Mutating a nanobody against a CheW-like protein

The target was a CheW-like domain-containing protein from Desulfobacterales, possibly just one domain of it. Its site combined strands, loops and part of a helix, with an aspartate and several lysines among many hydrophobic and aromatic side chains.

Target sequence: MKLFVFKSKDEFIGIESDYVHRIIDDSKVTQVPLTPEPYTGLLYHRGELFDVINMQLLLGYQADGSAEPNRIIILKWLDKKLAVIPDEITGMIWIDDEAESKNEYYHENHKIRLIRPDYIWKKLSELSYGPHKI

Starting nanobody: QVQLVESGGGLVQAGGSLRLSCTASGRTFSLKYMAWFRQAPGKEREFLATVRWDDGSTYYMDSVKGRFTISRDKGKNTVYLQMDSLKPEDTAVYYCTAGDTVLISDWYWGQGTQVTVSS

Folding the sequences together gives this model.
Amino acid sequence: MKLFVFKSKDEFIGIESDYVHRIIDDSKVTQVPLTPEPYTGLLYHRGELFDVINMQLLLGYQADGSAEPNRIIILKWLDKKLAVIPDEITGMIWIDDEAESKNEYYHENHKIRLIRPDYIWKKLSELSYGPHKI
Amino acid sequence: QVQLVESGGGLVQAGGSLRLSCTASGRTFSLKYMAWFRQAPGKEREFLATVRWDDGSTYYMDSVKGRFTISRDKGKNTVYLQMDSLKPEDTAVYYCTAGDTVLISDWYWGQGTQVTVSS
């Protein structure tokens, strides 16, 4: 299994490479006021509009004032226009397919947590601008 | 399964006013948010204002706050954008959008209506 790996806080996060469309640098994200964490804003890229998500915040970490993100990972999943901001990109790795536990793999003495785009989308689709739910 | 049709665009002199309308049809029962965006020639789409469908709460970008007013008529499945004190830089295609989550890229979009403000 081929994973794209990046760091969020002290965790290594893997996304299956088939769900990664592009990594872009120095992109401008338009903030949308009063949106809940982990929503960061909108990205316009090559004629398309993406929802941009901070992975550290999605995972429940607090903002810590780390270096400003200069890279955005654009995902490829269904017709959803999602992009994520990592803390630091590690690279591509091959995994031998044997999970140590549910969604956890080891590579060179590092634990890698597998996250799929449907998990990201589900967490975000449960958010709203206000206290009411459907 | 939701279709949005904008109307009310046109040519207006600077300092003038226009009222845009957007009517939703189809499976509108699940909609929670409606919003307006615009796109000026050679620029990216710009979020302007949104209204929450159930309680009418509104949010505005600073660039239009005080000049533009978003409102809704639930009985007609229609959202409005009242645009006052128009400036030449307001010239753009105006888009109505609607959705049921905060994921704006997953919302429904209308075809757009042209607004041209002459000096």

All structures and binding outcomes here were predicted by a model, not measured. Numbering runs sequentially along each chain rather than by an antibody scheme. Mutated residues always belong to the nanobody, whose variable loops are CDR1, CDR2 and CDR3. The baseline was the best design so far, initially the starting nanobody.

Design 1 combined p.Val102Ile and p.Ser105Phe in CDR3. Val102 lay against target Leu127, Ser128 and Tyr129, while Ser105 hydrogen-bonded to target Asp51 and the Lys81 backbone. The predicted hold on the target was looser, and the baseline stayed. No reliable pose emerged, but phenylalanine lacks serine's hydroxyl, so lost hydrogen bonds may have contributed.

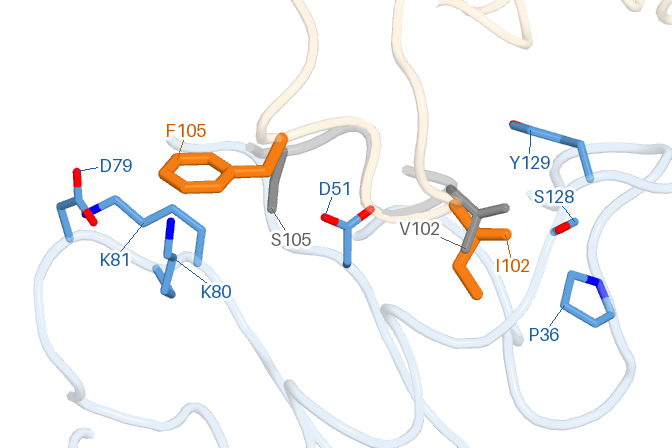
The p.Val102Ile and p.Ser105Phe mutations (old side chains gray, new orange) with target Asp51, Lys81 and Tyr129 (blue). Dashes in these pictures mark polar contacts in a single prediction; some don't hold up in repeat predictions, and the text doesn't count them.

Design 2 made p.Ser30Arg in CDR1 and p.Asp100Asn in CDR3, where neither residue had a steady target contact. The prediction placed it level with the baseline, which was retained. The new residues made no lasting contact either, probably explaining why their altered charge mattered little.

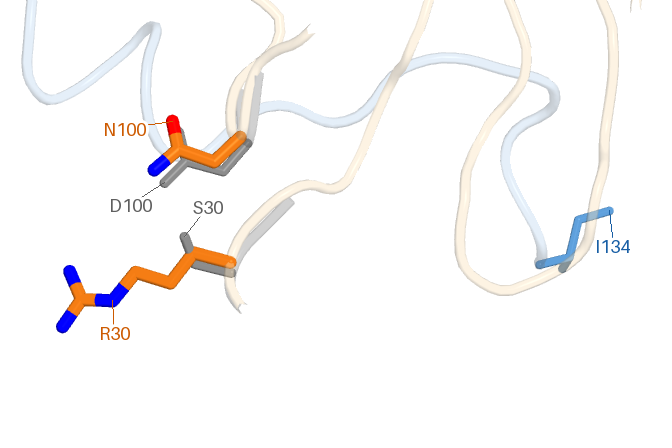
The p.Ser30Arg and p.Asp100Asn mutations with target Ile134.

Design 3 spanned all three loops with p.Lys32Tyr, p.Tyr33Trp, p.Arg52Leu and p.Ile104Tyr. Lys32 had no steady partner, Tyr33 hydrogen-bonded to the target's Tyr129 backbone, and Arg52 grazed Tyr129 and Pro131. Ile104 touched target Val32 and bonded through its backbone to Asp51. Introducing these gave a decline in predicted binding, and they were dropped. Without a dependable pose, the cause remained unclear.

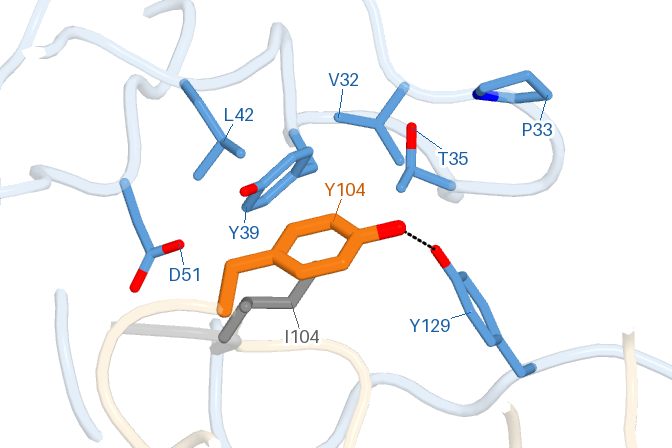
The p.Ile104Tyr mutation with target Val32, Tyr39 and Asp51.

Design 4 paired p.Arg52Gln and p.Asp54Glu in CDR2. Arg52 only brushed the target, and Asp54 made no steady contact. The mutations left predicted affinity about the same and were not kept. Gln52 gained a hydrogen bond to the target's Tyr129 backbone, perhaps worth little more than the bonds to water it replaced.

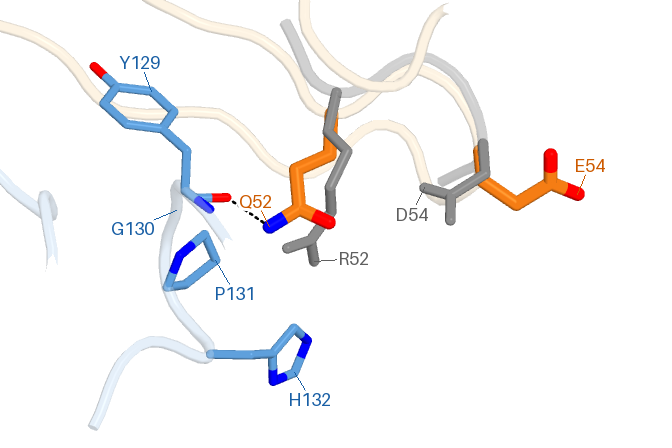
The p.Arg52Gln and p.Asp54Glu mutations with target Tyr129 and Pro131.

Design 5 carried p.Tyr59Thr in CDR2 and p.Val102Ile. Tyr59 rested on target Leu34, and Val102 on target Leu127 through Tyr129. Following these mutations, predicted binding was enhanced, making this the baseline. Thr59 touched target Pro33 as well as Leu34, while Ile102 added Pro36 and Tyr39. Isoleucine's extra carbon plausibly filled hydrophobic space, though either mutation could have helped.

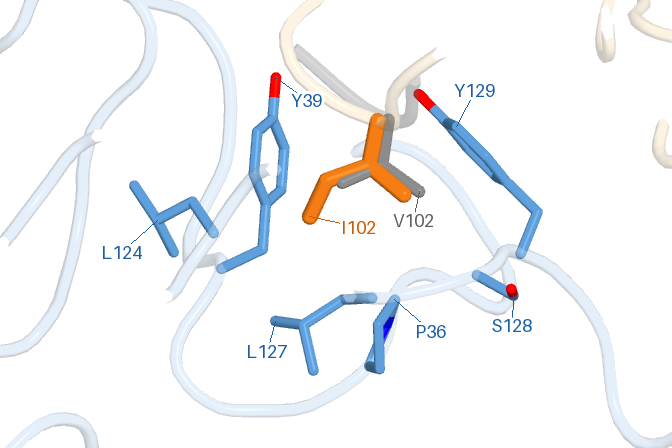
The p.Val102Ile mutation with target Pro36, Tyr39 and Leu127.

Design 6 joined p.Lys32Tyr to p.Trp107Ser in CDR3. Lys32 lacked a steady contact, whereas Trp107 now leaned on target Tyr129. The modelled hold was far looser, and both were discarded. No credible pose remained. Lost aromatic packing at 107 seemed the likelier cause, but was not tested alone.

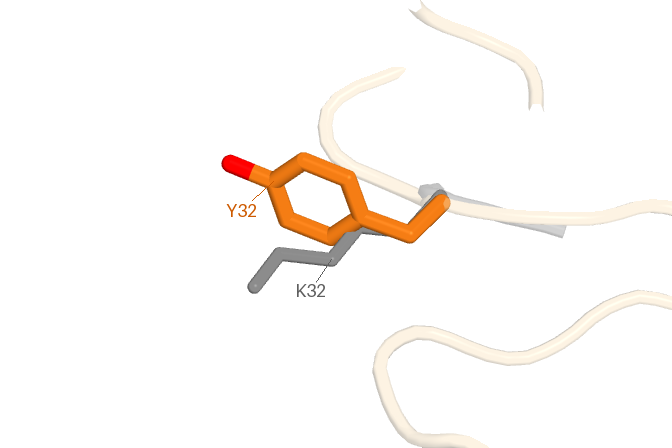
The p.Lys32Tyr mutation laid onto the earlier pose, with no target residue near enough to draw.

Design 7 introduced p.Ile102Phe and p.Ile104Arg. Ile102 contacted target Pro36, Tyr39 and Leu127 through Tyr129, and Ile104 lay against target Val32, Leu42 and Tyr129. The prediction put it far below the baseline, which stood. The model could not place it reliably. A ring may have crowded position 102, or arginine's charge may have suited its hydrophobic neighbors poorly.

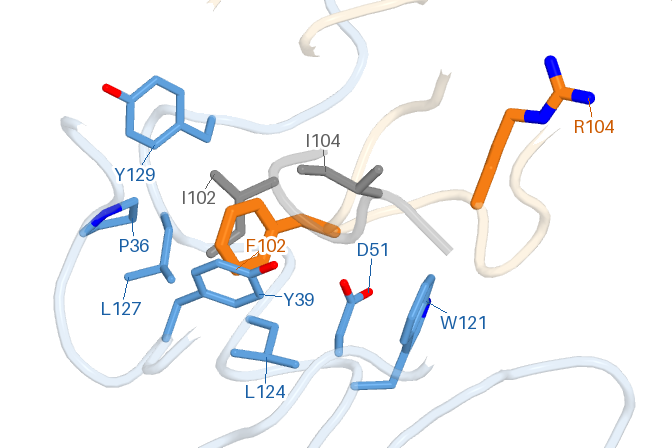
The p.Ile102Phe and p.Ile104Arg mutations with target Tyr39, Asp51 and Tyr129.

Design 8 combined p.Tyr33Ala and p.Ser105Thr. Tyr33 touched target Ser128 and Tyr129, and Ser105 bonded to target Asp51 and Lys81. Introducing them brought a large improvement in predicted binding and a new baseline. Ala33 still touched target Tyr129, without the hydrogen bond. Thr105 lost the Lys81 bond but kept those to Asp51 and packed against target Leu49 and Phe50, suggesting that a methyl beside the hydroxyl suited this strand. The nanobody's framework also gained contacts, including Gln39 with target Tyr44, and neither mutation could take sole credit.

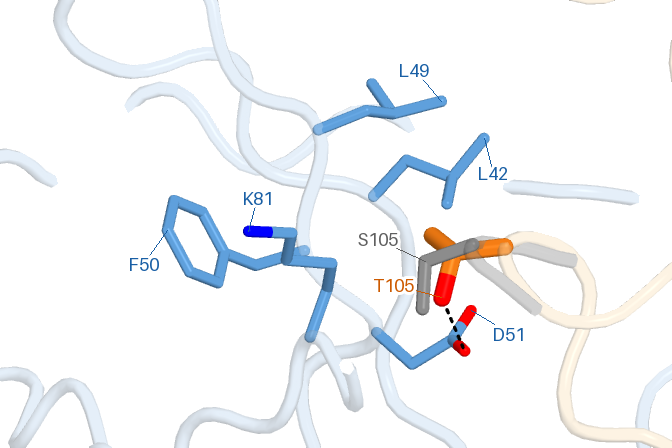
The p.Ser105Thr mutation with target Leu49, Phe50 and Asp51.

Design 9 made p.Thr50Ala and p.Arg52His in CDR2, where Thr50 met target Tyr129 and Arg52 met target Pro131. The mutations compromised predicted affinity and were rejected. Ala50 still touched Tyr129, His52 moved to target Tyr129 and Gly130, and framework Glu44 lost target Thr30. These modest differences did not clearly explain the decline.

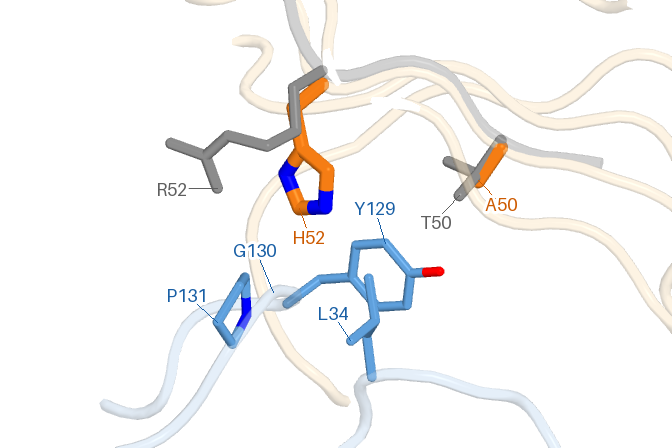
The p.Arg52His and p.Thr50Ala mutations with target Tyr129, Gly130 and Pro131.

Design 10 carried p.Ala33Gly, p.Ile102Ser, p.Leu103Pro and p.Ile104Pro. Ala33 touched target Tyr129, and Leu103 touched target Asp51, Trp121, Leu124 and Ser125. Besides packing, the backbones of Ile102 and Ile104 bonded to target Leu127 and Asp51 respectively. Afterward, predicted binding was greatly reduced, and the baseline stayed. No trustworthy pose formed. Hydrophobic bulk was lost, and proline, which restricts the backbone and lacks an amide hydrogen, probably disrupted CDR3.

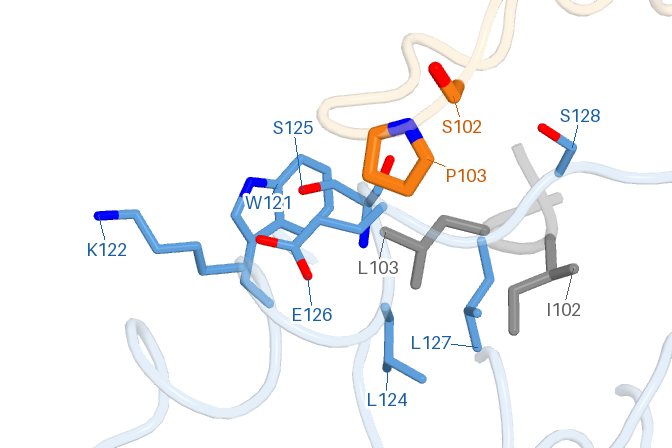
The p.Ile102Ser and p.Leu103Pro mutations laid onto the earlier pose, with target Trp121, Leu124 and Leu127.

Design 11 combined p.Thr50Ile, p.Thr59Gly, p.Leu103Tyr and p.Thr105Trp. Thr50 met target Tyr129, Thr59 skimmed target Pro33 and Leu34, Leu103 lay on the target helix, and Thr105 on target Leu49 through Asp51. The computed hold was looser, so none was kept. The pose shifted. Tyr103 gained a bond to the target's Leu124 backbone, but Trp105 lost the side-chain bond to Asp51 and the packing against Leu49 and Phe50, possibly outweighing that gain.

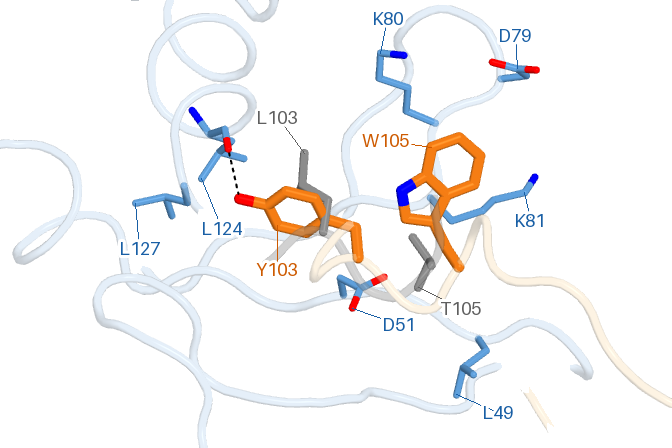
The p.Thr105Trp and p.Leu103Tyr mutations with target Asp51, Lys80 and Leu124.

Design 12 made p.Thr50Met, p.Arg52Gly, p.Thr105Ser and p.Asp106His. The first three positions contacted target Tyr129, Pro131 and the Asp51 strand respectively, while Asp106 formed a salt bridge with target Lys80. The model placed it far below the baseline, and it was dropped. Met50 and Ser105 kept their main partners, Gly52 lost contact, and His106 touched target Lys80 and Trp121 without a salt bridge. Losing that charge pair was a plausible contributor.

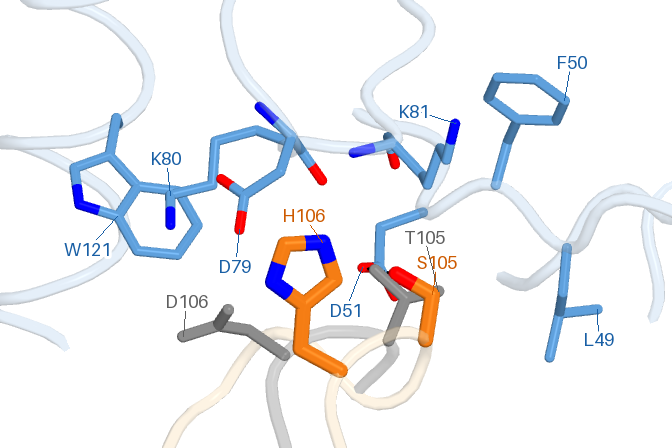
The p.Thr105Ser and p.Asp106His mutations with target Asp51, Lys80 and Trp121.

Design 13 comprised p.Arg52Asn, p.Asp100Ile, p.Leu103Asn and p.Asp106Ser. Arg52 touched target Pro131, Asp100 now shared a backbone hydrogen bond with target Tyr129, Leu103 met the helix, and Asp106 paired with target Lys80. Introducing them gave a steep decline in predicted binding, leaving the baseline unchanged. Asn52 kept its contact, but Ile100 lost the backbone bond, Ser106 lost the salt bridge, and polar Asn103 faced hydrophobic target Trp121 and Leu124. Any of those three might have been costly.

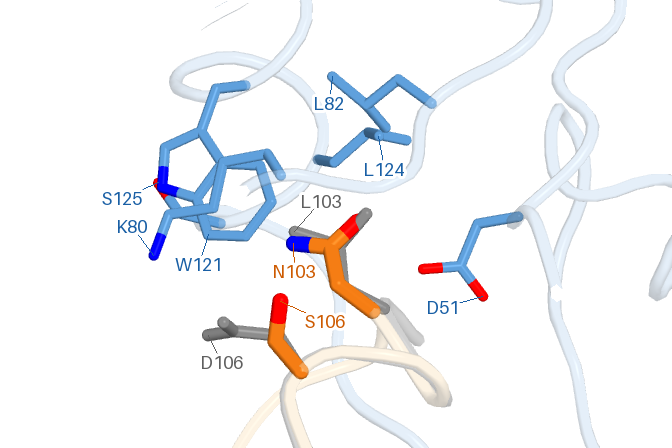
The p.Leu103Asn and p.Asp106Ser mutations with target Lys80, Trp121 and Leu124.

Design 14 restored two starting residues through p.Ile102Val and p.Thr105Ser. Ile102 sat among target Pro36, Tyr39, Leu124 and Leu127, and Thr105 along the Asp51 strand. The reversions compromised predicted affinity and were not adopted. Both positions kept their hydrogen bonds and nearly all their partners, suggesting that one or both missing methyl groups had made the fit snugger.

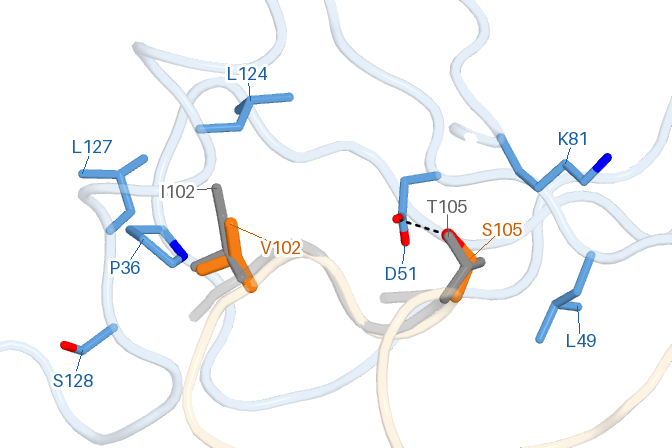
The p.Ile102Val and p.Thr105Ser mutations with target Pro36, Leu49 and Asp51.

Design 15 carried p.Thr50Ser, p.Ile102Val, p.Leu103Phe and p.Ile104Thr. Thr50 touched target Tyr129, while the three CDR3 residues covered a surface including target Tyr39, Leu42, Trp121 and Leu124. Following these mutations, modelled binding was sharply reduced, and the baseline stood. With no convincing pose to inspect, a poorer hydrophobic fit was only a guess.

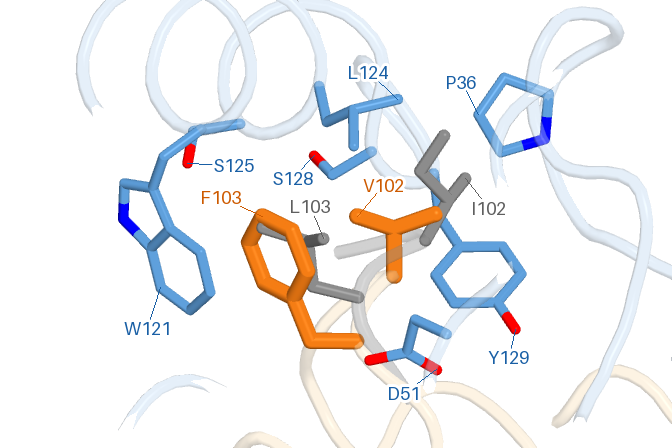
The p.Ile102Val and p.Leu103Phe mutations with target Pro36, Trp121 and Leu124.

Design 16 combined p.Ser30Gly, p.Lys32Tyr, p.Ala33Tyr and p.Ile104Phe. Ser30 had no steady partner, Lys32 grazed target Ser128, Ala33 touched target Tyr129, and Ile104 met target Tyr39, Leu42 and Tyr129. The predicted hold was tighter, and this became the baseline. Gly30 and Tyr32 made no stable contact, while Tyr33 lay on target Tyr129 and Gly130. Phe104 kept the backbone bond to target Asp51 and nestled among Val32, Thr35, Tyr39 and Tyr129. A nonpolar ring plausibly suited that aromatic patch, though its contribution was not isolated.

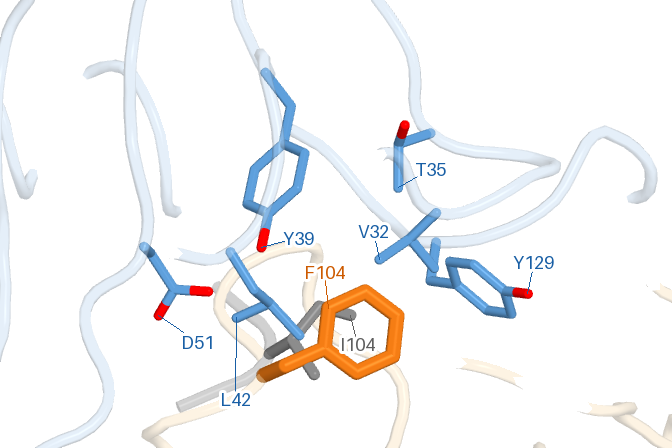
The p.Ile104Phe mutation with target Val32, Thr35, Tyr39 and Tyr129.

Design 16 was the best overall, with predicted binding far better than at the start. Its net mutations were p.Ser30Gly, p.Lys32Tyr, p.Tyr59Thr, p.Val102Ile, p.Ile104Phe and p.Ser105Thr.

Final nanobody: QVQLVESGGGLVQAGGSLRLSCTASGRTFGLYYMAWFRQAPGKEREFLATVRWDDGSTTYMDSVKGRFTISRDKGKNTVYLQMDSLKPEDTAVYYCTAGDTILFTDWYWGQGTQVTVSS

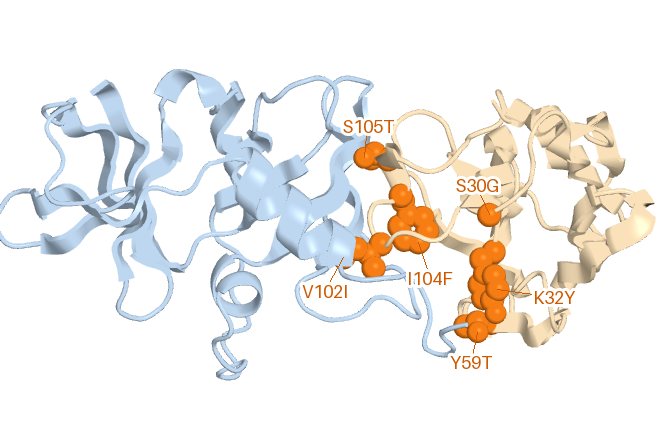
The final complex, with the target pale blue, the nanobody pale orange and side chains differing from the start as orange spheres.

The predictions favored an interface carried by CDR3. Its hydrophobic part comprised isoleucine at 102 against target Pro36 and Tyr39, leucine at 103 against target Leu124, phenylalanine at 104 among the target's tyrosines, and tryptophan at 107 against target Tyr129. Its polar anchors were threonine at 105, hydrogen-bonded to target Asp51, and aspartate at 106, paired with target Lys80. Framework residues Phe37, Phe47 and Trp109 added packing, while position 33 accommodated either alanine or tyrosine.

The predictions disfavored designs with large aromatics at 105, no negative charge at 106, serine at 107, or prolines, polar or charged side chains at 102 through 104. Because mutations always came in groups, these preferences remained inferences. Several mutations, including p.Val102Ile and p.Lys32Tyr, appeared in both rejected and accepted designs, so one poor combination was weak evidence against any of its members.